Nanobody recognition of a DUF3630 family protein

A tryptophan in a loop, with a histidine next to it and several acidic residues nearby, marked the site examined here on a DUF3630 family protein from Janthinobacterium. The binder was a nanobody of 120 residues, with three variable loops (CDR1, CDR2 and CDR3) on a supporting framework. All structures were modelled, and every effect on binding is a prediction drawn from them, not a measurement.

Target sequence: MFGQPLALGDARITYDSLSPLDLRQSVAALVDDLGEDLLQITCANGDIVDVGWYPAWHAQGRLRVVAVRGQDWEAPVFSAQPEKDPQALLQALRAALASVA

Starting nanobody: QVQLVESGGGVVQPGRSLRLSCAASGFTVSTSDMGWYRQAPGKQRELVASINGKYGTANYADSVKGRFTISRDNSKNTMYLQMNSLKPEDTAVYYCATLVRVGFIFEKYWGQGTQVTVSS

Folding the sequences together gives this model.
């Protein structure tokens, strides 16, 4: 992921529209590719780590990384809004994965 | 097979209301990211309203905030756009759109569009 390993253990990637994006480009250049369903990882127990752009396709949106137990999207066990930067995003992803480990 | 069918367009006077419908098949409206776009003659297509599938929150273009409301009826697998206080600048073909998972990526699907004309 962005040239660095992402340790998944027993988790699997459900979908990934995120890793092909060049996040160093401006929001204006990327906005049509910035949807709410960028990356989802499903843990063996069914817990989820999810990355999206909220609101989708809006230039004023933000990245959001969440970890969710029991489909409780209203009360994630981890939530972050990293800057649109590969290192910040990877750091948030690793923290989210650790929160459901 | 994913299908989106818009209806409810027409010709109305300024200040009136219309409700557009987007009947969906081949996916579930309640869990999908969906939106309404419009394209006026000679202009680029623009996002008007969206509703996310995970949180159910709605977002609007500044030009329609306070006048338009996006909603879903899960029992009919249908998305709506309530358009109040219509203005001539709202004249456009309106399209519904959705993201649907295909393998490991999401693909965007479009309806055929419905014409809305606001004129005196």

Residues are numbered sequentially along each chain, without an antibody numbering scheme. Each candidate was made by swapping binder residues in the incumbent, the best design up to that point. The starting nanobody could not be placed reliably on the target, so its contacts were unknown.

1. The first candidate changed serine 50 to glutamine and tyrosine 55 to tryptophan, both in CDR2. This variant was predicted to be less able to bind the target, and the starting design remained the incumbent. Both swaps enlarged a side chain, but with no dependable model of the complex, the loss could not be traced to either.

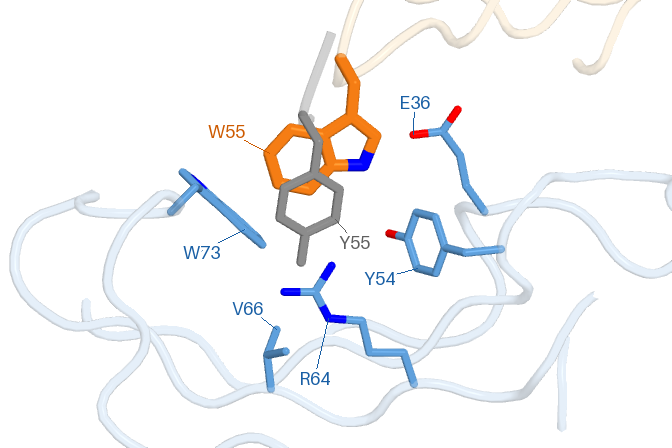
Tyrosine 55 to tryptophan, with the old side chain in gray, the new one in orange, and target Glu36, Tyr54, Arg64, Val66 and Trp73 in blue. Dashes in these pictures mark polar contacts in a single prediction; only those that persist from model to model count as bonds in the text.

2. Lysine 54 to valine in CDR2 was paired with isoleucine 105 to leucine in CDR3. The pair weakened predicted binding and was dropped. One swap removed a positive charge and the other only moved a hydrocarbon branch, but the binding geometry stayed uncertain and their effects could not be separated.

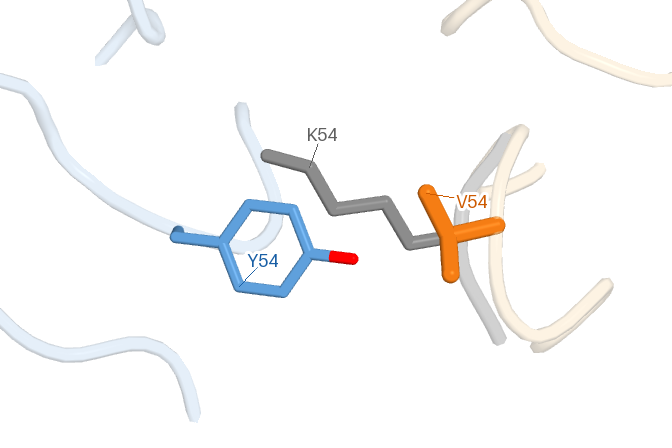
Lysine 54 to valine near target Tyr54, with the old binder laid onto the new pose.

3. The next swaps were lysine 54 to leucine in CDR2 and glycine 103 to arginine in CDR3. Carrying both, the binder was expected to attach less firmly, and neither was kept. It again lacked a settled position. Both candidates that gave up Lys54 had fared worse, which hinted that the lysine was useful, although each had a second swap that could have been responsible.

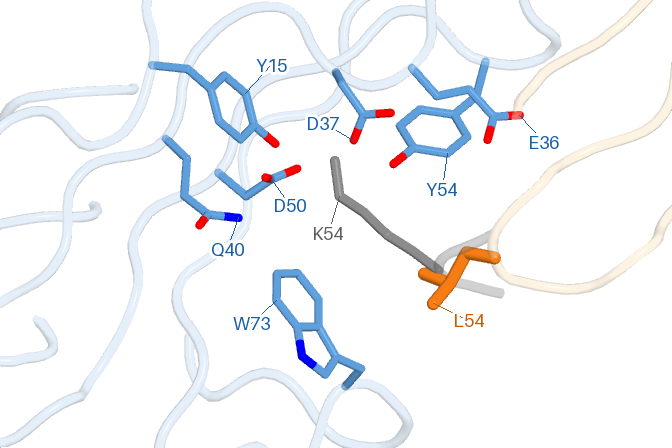
Lysine 54 to leucine among target Tyr15, Glu36, Asp37, Gln40, Asp50, Tyr54 and Trp73.

4. A single swap in CDR3, phenylalanine 104 to methionine, exchanged an aromatic ring for a flexible nonpolar chain. The prediction classed it as affinity-neutral, and the incumbent stood. Neither version had a trustworthy placement, so the result said little about the surroundings of this position.

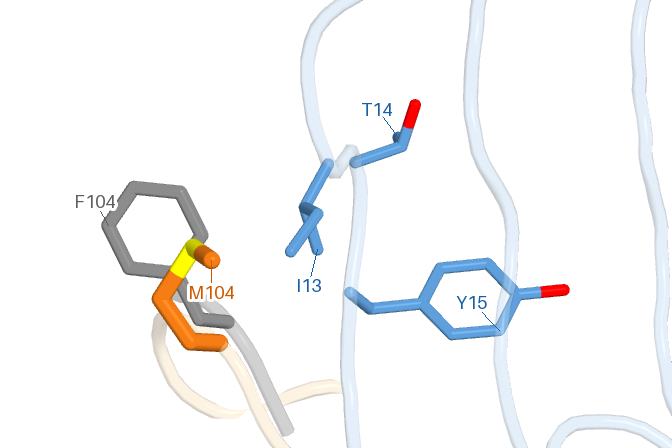
Phenylalanine 104 to methionine beside target Ile13, Thr14 and Tyr15.

5. Asparagine 52 to phenylalanine in CDR2 came with glycine 103 to threonine in CDR3. The modelling suggested that these swaps left the nanobody less able to bind, and they were discarded. Added bulk at 52 or lost backbone freedom at 103 might have been the cause, but there were no reliable contacts to consult.

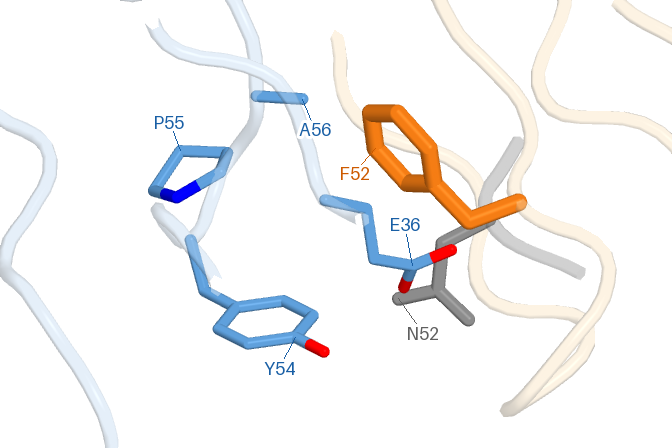
Asparagine 52 to phenylalanine with target Glu36, Tyr54, Pro55 and Ala56.

6. This candidate combined aspartate 33 to glutamate in CDR1 with asparagine 59 to tyrosine in CDR2. Together they left predicted binding essentially unchanged, and they were not carried forward. With a longer acid and an extra aromatic ring, the binder still had no clear orientation on the target.

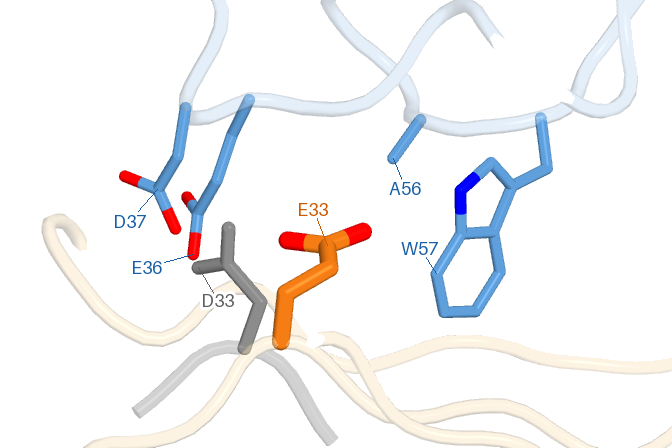
Aspartate 33 to glutamate with target Glu36, Asp37, Ala56 and Trp57.

7. Asparagine 52 to lysine added a positive charge to CDR2, while isoleucine 105 to glutamine made CDR3 more polar. With these swaps the binder was expected to hold the target less firmly, so the incumbent stayed. The complex remained too uncertain to explain why, though an extra positive charge was evidently no guarantee of a gain at an acidic site.

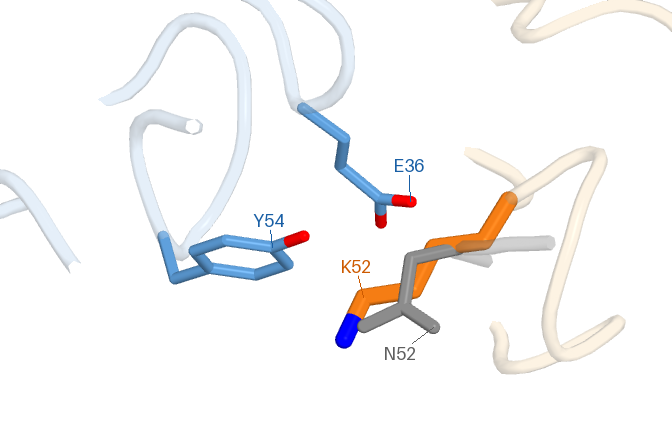
Asparagine 52 to lysine with target Glu36 and Tyr54.

8. Two aromatic rings were replaced at once, by tyrosine 55 to leucine in CDR2 and phenylalanine 106 to leucine in CDR3. The candidate was computed to be affinity-reducing and was set aside. Leucine is hydrophobic but lacks a ring's broad, flat face; without a credible placement, whether that mattered at either position was conjecture.

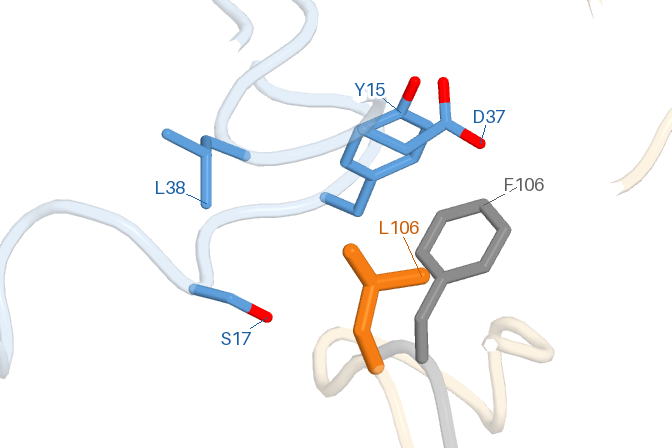
Phenylalanine 106 to leucine with target Tyr15, Ser17, Asp37 and Leu38.

9. Asparagine 52 to tyrosine in CDR2 accompanied phenylalanine 106 to threonine in CDR3. This variant was predicted to bind less well and was not retained. Its contacts were also unresolved. Every candidate with a large residue at 52 or without Phe106 had lost ground, a suggestive pattern, though always drawn from paired swaps.

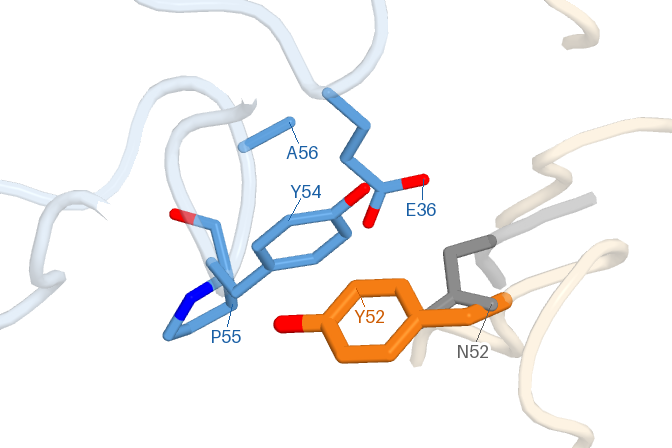
Asparagine 52 to tyrosine with target Glu36, Tyr54, Pro55 and Ala56.

10. Aspartate 33 to glutamate in CDR1 was paired with asparagine 52 to aspartate in CDR2. The pair strengthened predicted binding, and this candidate became the incumbent. The nanobody now took a definite position. Its Glu33 lay against target Gly35, Glu36, Ala56 and Trp57, with hydrogen bonds to Trp57 and the backbone of Glu36, while its Asp52 rested on target Tyr54. The fit presumably outweighed some repulsion, since both new acids sat near target Glu36, and Glu33 was also near target Asp37. Glu33 had brought no gain alongside Tyr59 in candidate 6, which pointed toward Asp52 or the combination, but neither swap was tested alone.

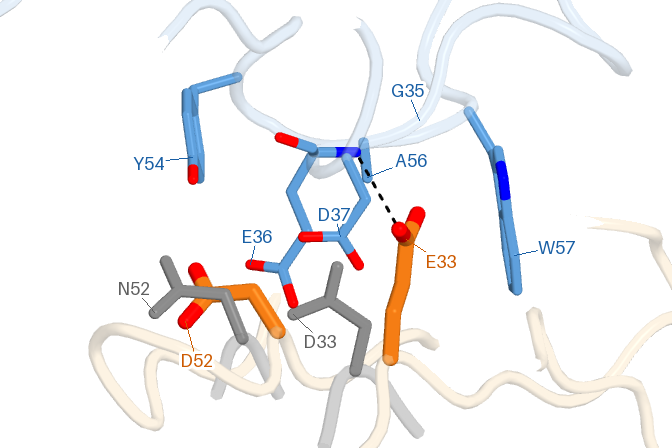
Aspartate 33 to glutamate and asparagine 52 to aspartate with target Gly35, Glu36, Asp37, Tyr54, Ala56 and Trp57.

11. Phenylalanine 104 to tyrosine altered a CDR3 residue whose backbone was hydrogen-bonded to the backbone of target Asp16. Carrying the tyrosine, the binder was expected to attach about as firmly as before, and the incumbent stood. The hydrogen bond persisted and the added hydroxyl found no partner, probably explaining why so little changed.

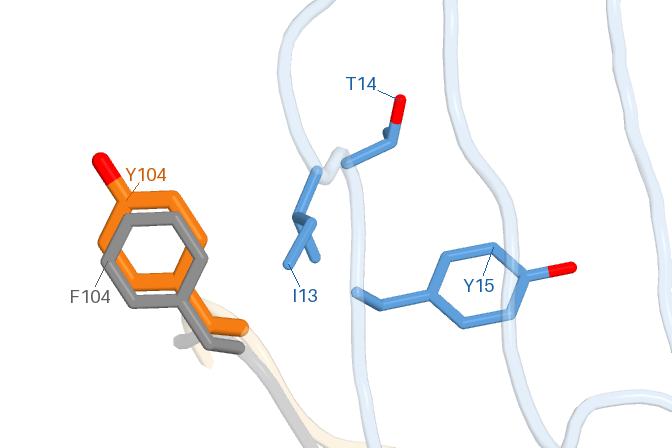
Phenylalanine 104 to tyrosine beside target Ile13, Thr14 and Tyr15.

12. The swaps here were asparagine 59 to histidine in CDR2 and threonine 98 to isoleucine in CDR3. Asn59 had rested against target Pro55 and His58, and Thr98 had only grazed target Trp57. The predicted effect was affinity-neutral, and neither swap was adopted. Both new residues reproduced the old contacts and so seemed to offer nothing further. Elsewhere, binder Tyr55 lost its contact with target Trp73, at no evident net cost.

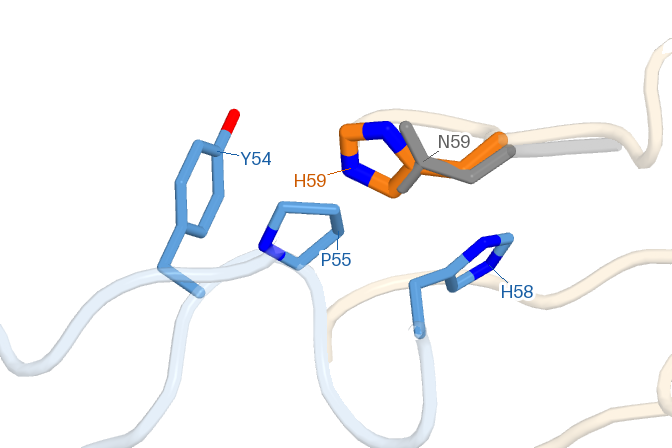
Asparagine 59 to histidine with target Tyr54, Pro55 and His58.

13. Serine 50 to glycine and asparagine 59 to arginine changed two CDR2 residues that met target His58. Ser50 had formed a hydrogen bond to it, and Asn59 had touched both it and target Pro55. The variant was predicted to be far less able to bind and was rejected. It no longer had a dependable position on the target. Glycine has no hydroxyl to offer, and a long, charged arginine may have fitted poorly against this loop, but the blame could not be apportioned.

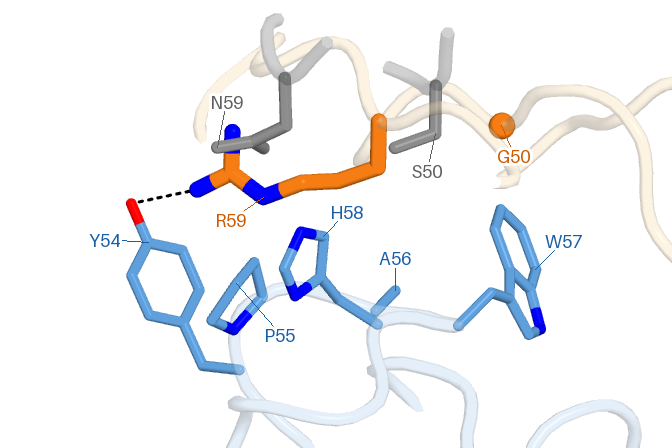
Asparagine 59 to arginine and serine 50 to glycine with target Tyr54, Pro55, Ala56, Trp57 and His58.

14. In CDR3, phenylalanine 104 to methionine was combined with phenylalanine 106 to proline. Phe104 had made the backbone link to target Asp16; Phe106 had lain against target Tyr15 and Asp37 and formed a backbone hydrogen bond to target Ser17. The swaps weakened predicted binding and were dropped, and the binder's placement became uncertain. Proline was the likelier culprit, because it lacks both the aromatic ring and a backbone amide hydrogen, whereas Met104 alone had been neutral, albeit in the starting design.

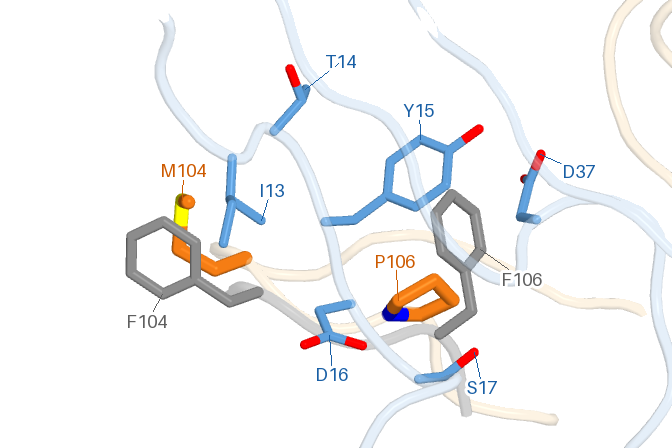
Phenylalanine 104 to methionine and phenylalanine 106 to proline with target Ile13, Thr14, Tyr15, Asp16, Ser17 and Asp37.

15. Glutamate 33 to valine in CDR1 was combined with phenylalanine 104 to methionine in CDR3. Glu33 had hydrogen-bonded to target Trp57 and the Glu36 backbone while lying close to two target acids, and Phe104 had held the backbone of target Asp16. With both swaps the binder was expected to attach far more firmly, and it became the incumbent. Val33 nestled against target Glu36 and Trp57, while Met104 kept the backbone bond and added contact with target Ile13 and Thr14. Binder Lys54 traded its hydrogen bond to the backbone of target Glu36 for a salt bridge with that residue. Relief of charge repulsion at 33 plausibly outweighed the lost hydrogen bonds, but the methionine's new packing may also have contributed.

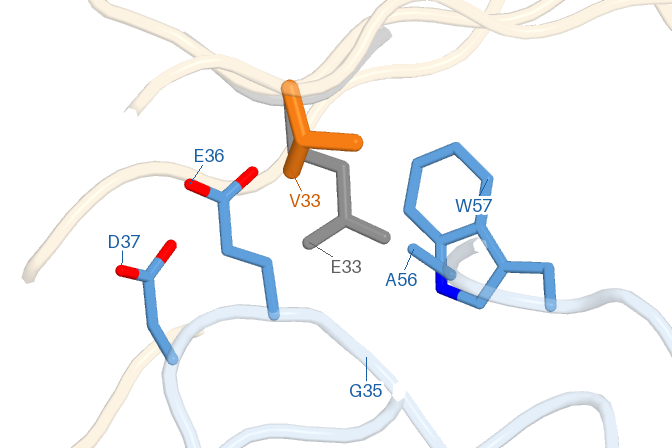
Glutamate 33 to valine with target Gly35, Glu36, Asp37, Ala56 and Trp57.

16. Aspartate 52 to serine changed the CDR2 residue that had rested on target Tyr54, near the like charge of target Glu36. The swap was computed to be affinity-enhancing and passed into the incumbent. Ser52 gave up the tyrosine contact and hydrogen-bonded to Glu36, while binder Lys54 returned from its salt bridge with Glu36 to that residue's backbone. A small hydroxyl apparently turned a repulsion into a favorable pairing. Size and geometry probably mattered as well as charge, since the designs with asparagine, lysine or an aromatic residue here had never settled on the target.

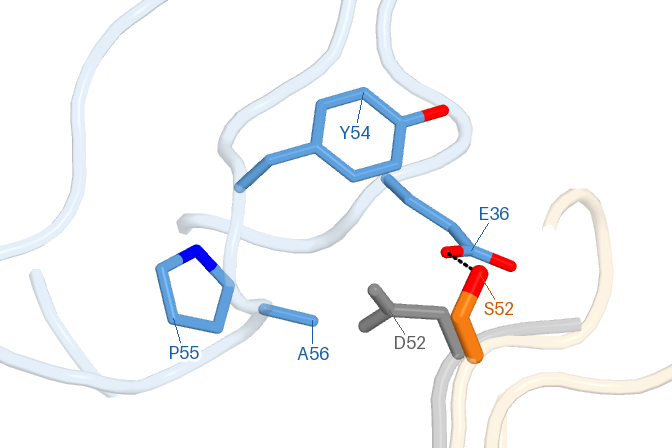
Aspartate 52 to serine with target Glu36, Tyr54, Pro55 and Ala56.

17. Asparagine 59 to serine in CDR2 came with leucine 99 to tyrosine in CDR3. Asn59 had touched target Pro55 and His58, and Leu99 had leaned on target Trp57. The variant was predicted to be less able to bind, and the incumbent stayed. Ser59 preserved both contacts, and Tyr99 kept Trp57 while reaching target Gly35 and hydrogen-bonding to the backbone of target Asp33. These contacts did not explain the decline.

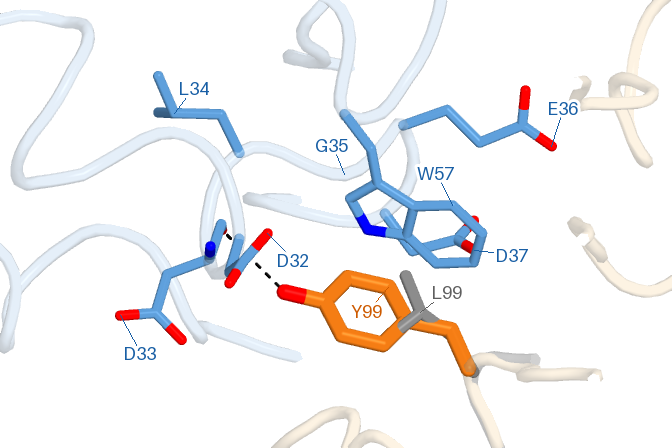
Leucine 99 to tyrosine with target Asp32, Asp33, Leu34, Gly35, Glu36, Asp37 and Trp57.

18. Glycine 53 to histidine in CDR2 was paired with threonine 98 to tryptophan in CDR3. The backbone of Gly53 had hydrogen-bonded to target Glu36, and Thr98 had brushed target Trp57. The pair greatly weakened predicted binding and was discarded. His53 retained the backbone bond, but Trp98 found no consistent contact with the target. Binder Ser32 gained a hydrogen bond to target Asp37, and binder Val33 and Ala97 settled against target Ala56 and Trp57 respectively, while binder Ser50 lost its hydrogen bond to target His58. One or both bulky residues may have pushed the interface into a poorer arrangement.

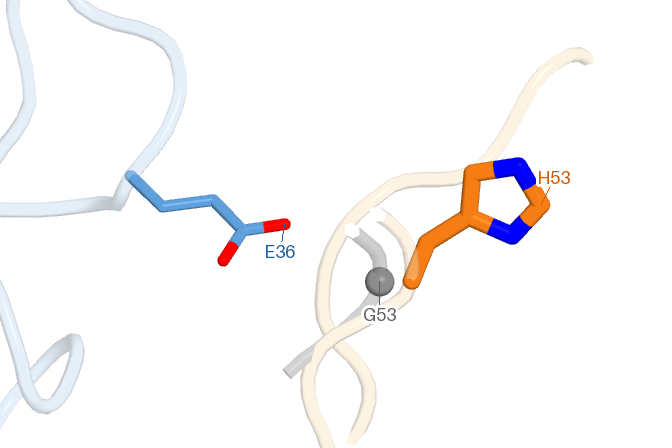
Glycine 53 to histidine beside target Glu36.

19. Glycine 53 to glutamate in CDR2 accompanied alanine 97 to arginine in CDR3. Gly53 had made its backbone bond to target Glu36, and Ala97 had scarcely reached target Trp57. Carrying these swaps, the binder was expected to attach less firmly, and neither was kept. Glu53 preserved the bond but brought its charge near target Glu36 and Asp37. Arg97 lay against Trp57 and engaged target Asp32 through a salt bridge and a hydrogen bond to its backbone. Binder Lys108 gained salt bridges with target Asp32 and Asp33 but left Trp57. Repulsion at 53 or that lost packing may have outweighed the new ion pairs.

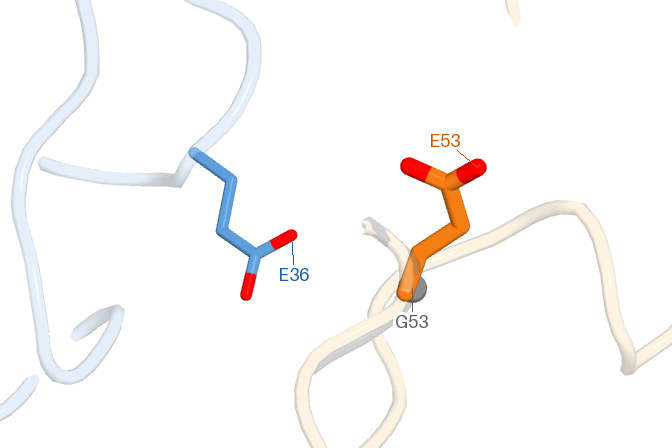
Glycine 53 to glutamate beside target Glu36.

The best design overall was candidate 16, which had a confidently modelled interface and was predicted to bind far better than the start. Its net changes were aspartate 33 to valine, asparagine 52 to serine and phenylalanine 104 to methionine.

Final nanobody: QVQLVESGGGVVQPGRSLRLSCAASGFTVSTSVMGWYRQAPGKQRELVASISGKYGTANYADSVKGRFTISRDNSKNTMYLQMNSLKPEDTAVYYCATLVRVGMIFEKYWGQGTQVTVSS

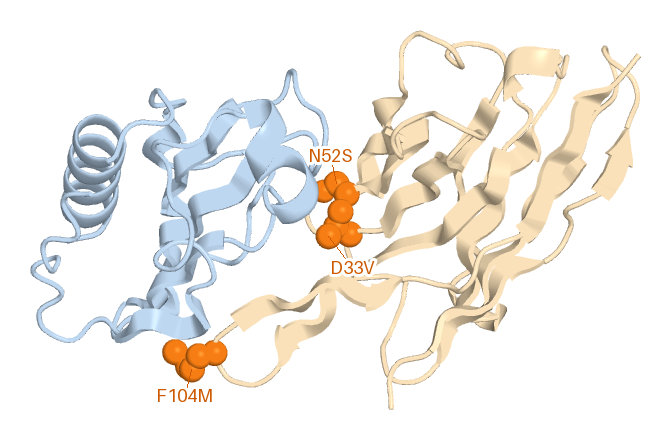
The whole final complex, with the target in pale blue, the binder in pale orange and the side chains that differ from the start as orange spheres.

The predictions favored a binder that surrounded target Trp57 with nonpolar surface, supplied by Val33, Leu99, framework Tyr37 and Leu47, and the long side chain of Lys108. Next to it, target His58 took a hydrogen bond from binder Ser50 and touched Leu47 and Asn59. On the target's strand, binder Met104 lay against Ile13 and Thr14 and paired its backbone with that of Asp16. Binder Arg101 also held target Thr14, and the aromatic Phe106 covered target Tyr15 and Asp37.

Around target Glu36, the predictions favored small, uncharged binder residues: valine at 33, serine as a hydrogen-bond partner at 52, and glycine at 53. Positive charge had specific places in the modelled complex, with binder Lys54 pairing with target Asp37 and Asp50, and framework Arg45 with target Asp32. Binder Tyr55 supplied a ring against target Tyr54 and Trp73.

The predictions disfavored acids crowded against target Glu36 and Asp37 where a small neutral residue could serve, as well as bulk at 52 or 53 and the loss of binder Ser50, Lys54, Tyr55 or Phe106. Most of these cautions rested on paired swaps and were therefore tentative. Extra hydrogen bonds and salt bridges were not in themselves enough to improve predicted binding.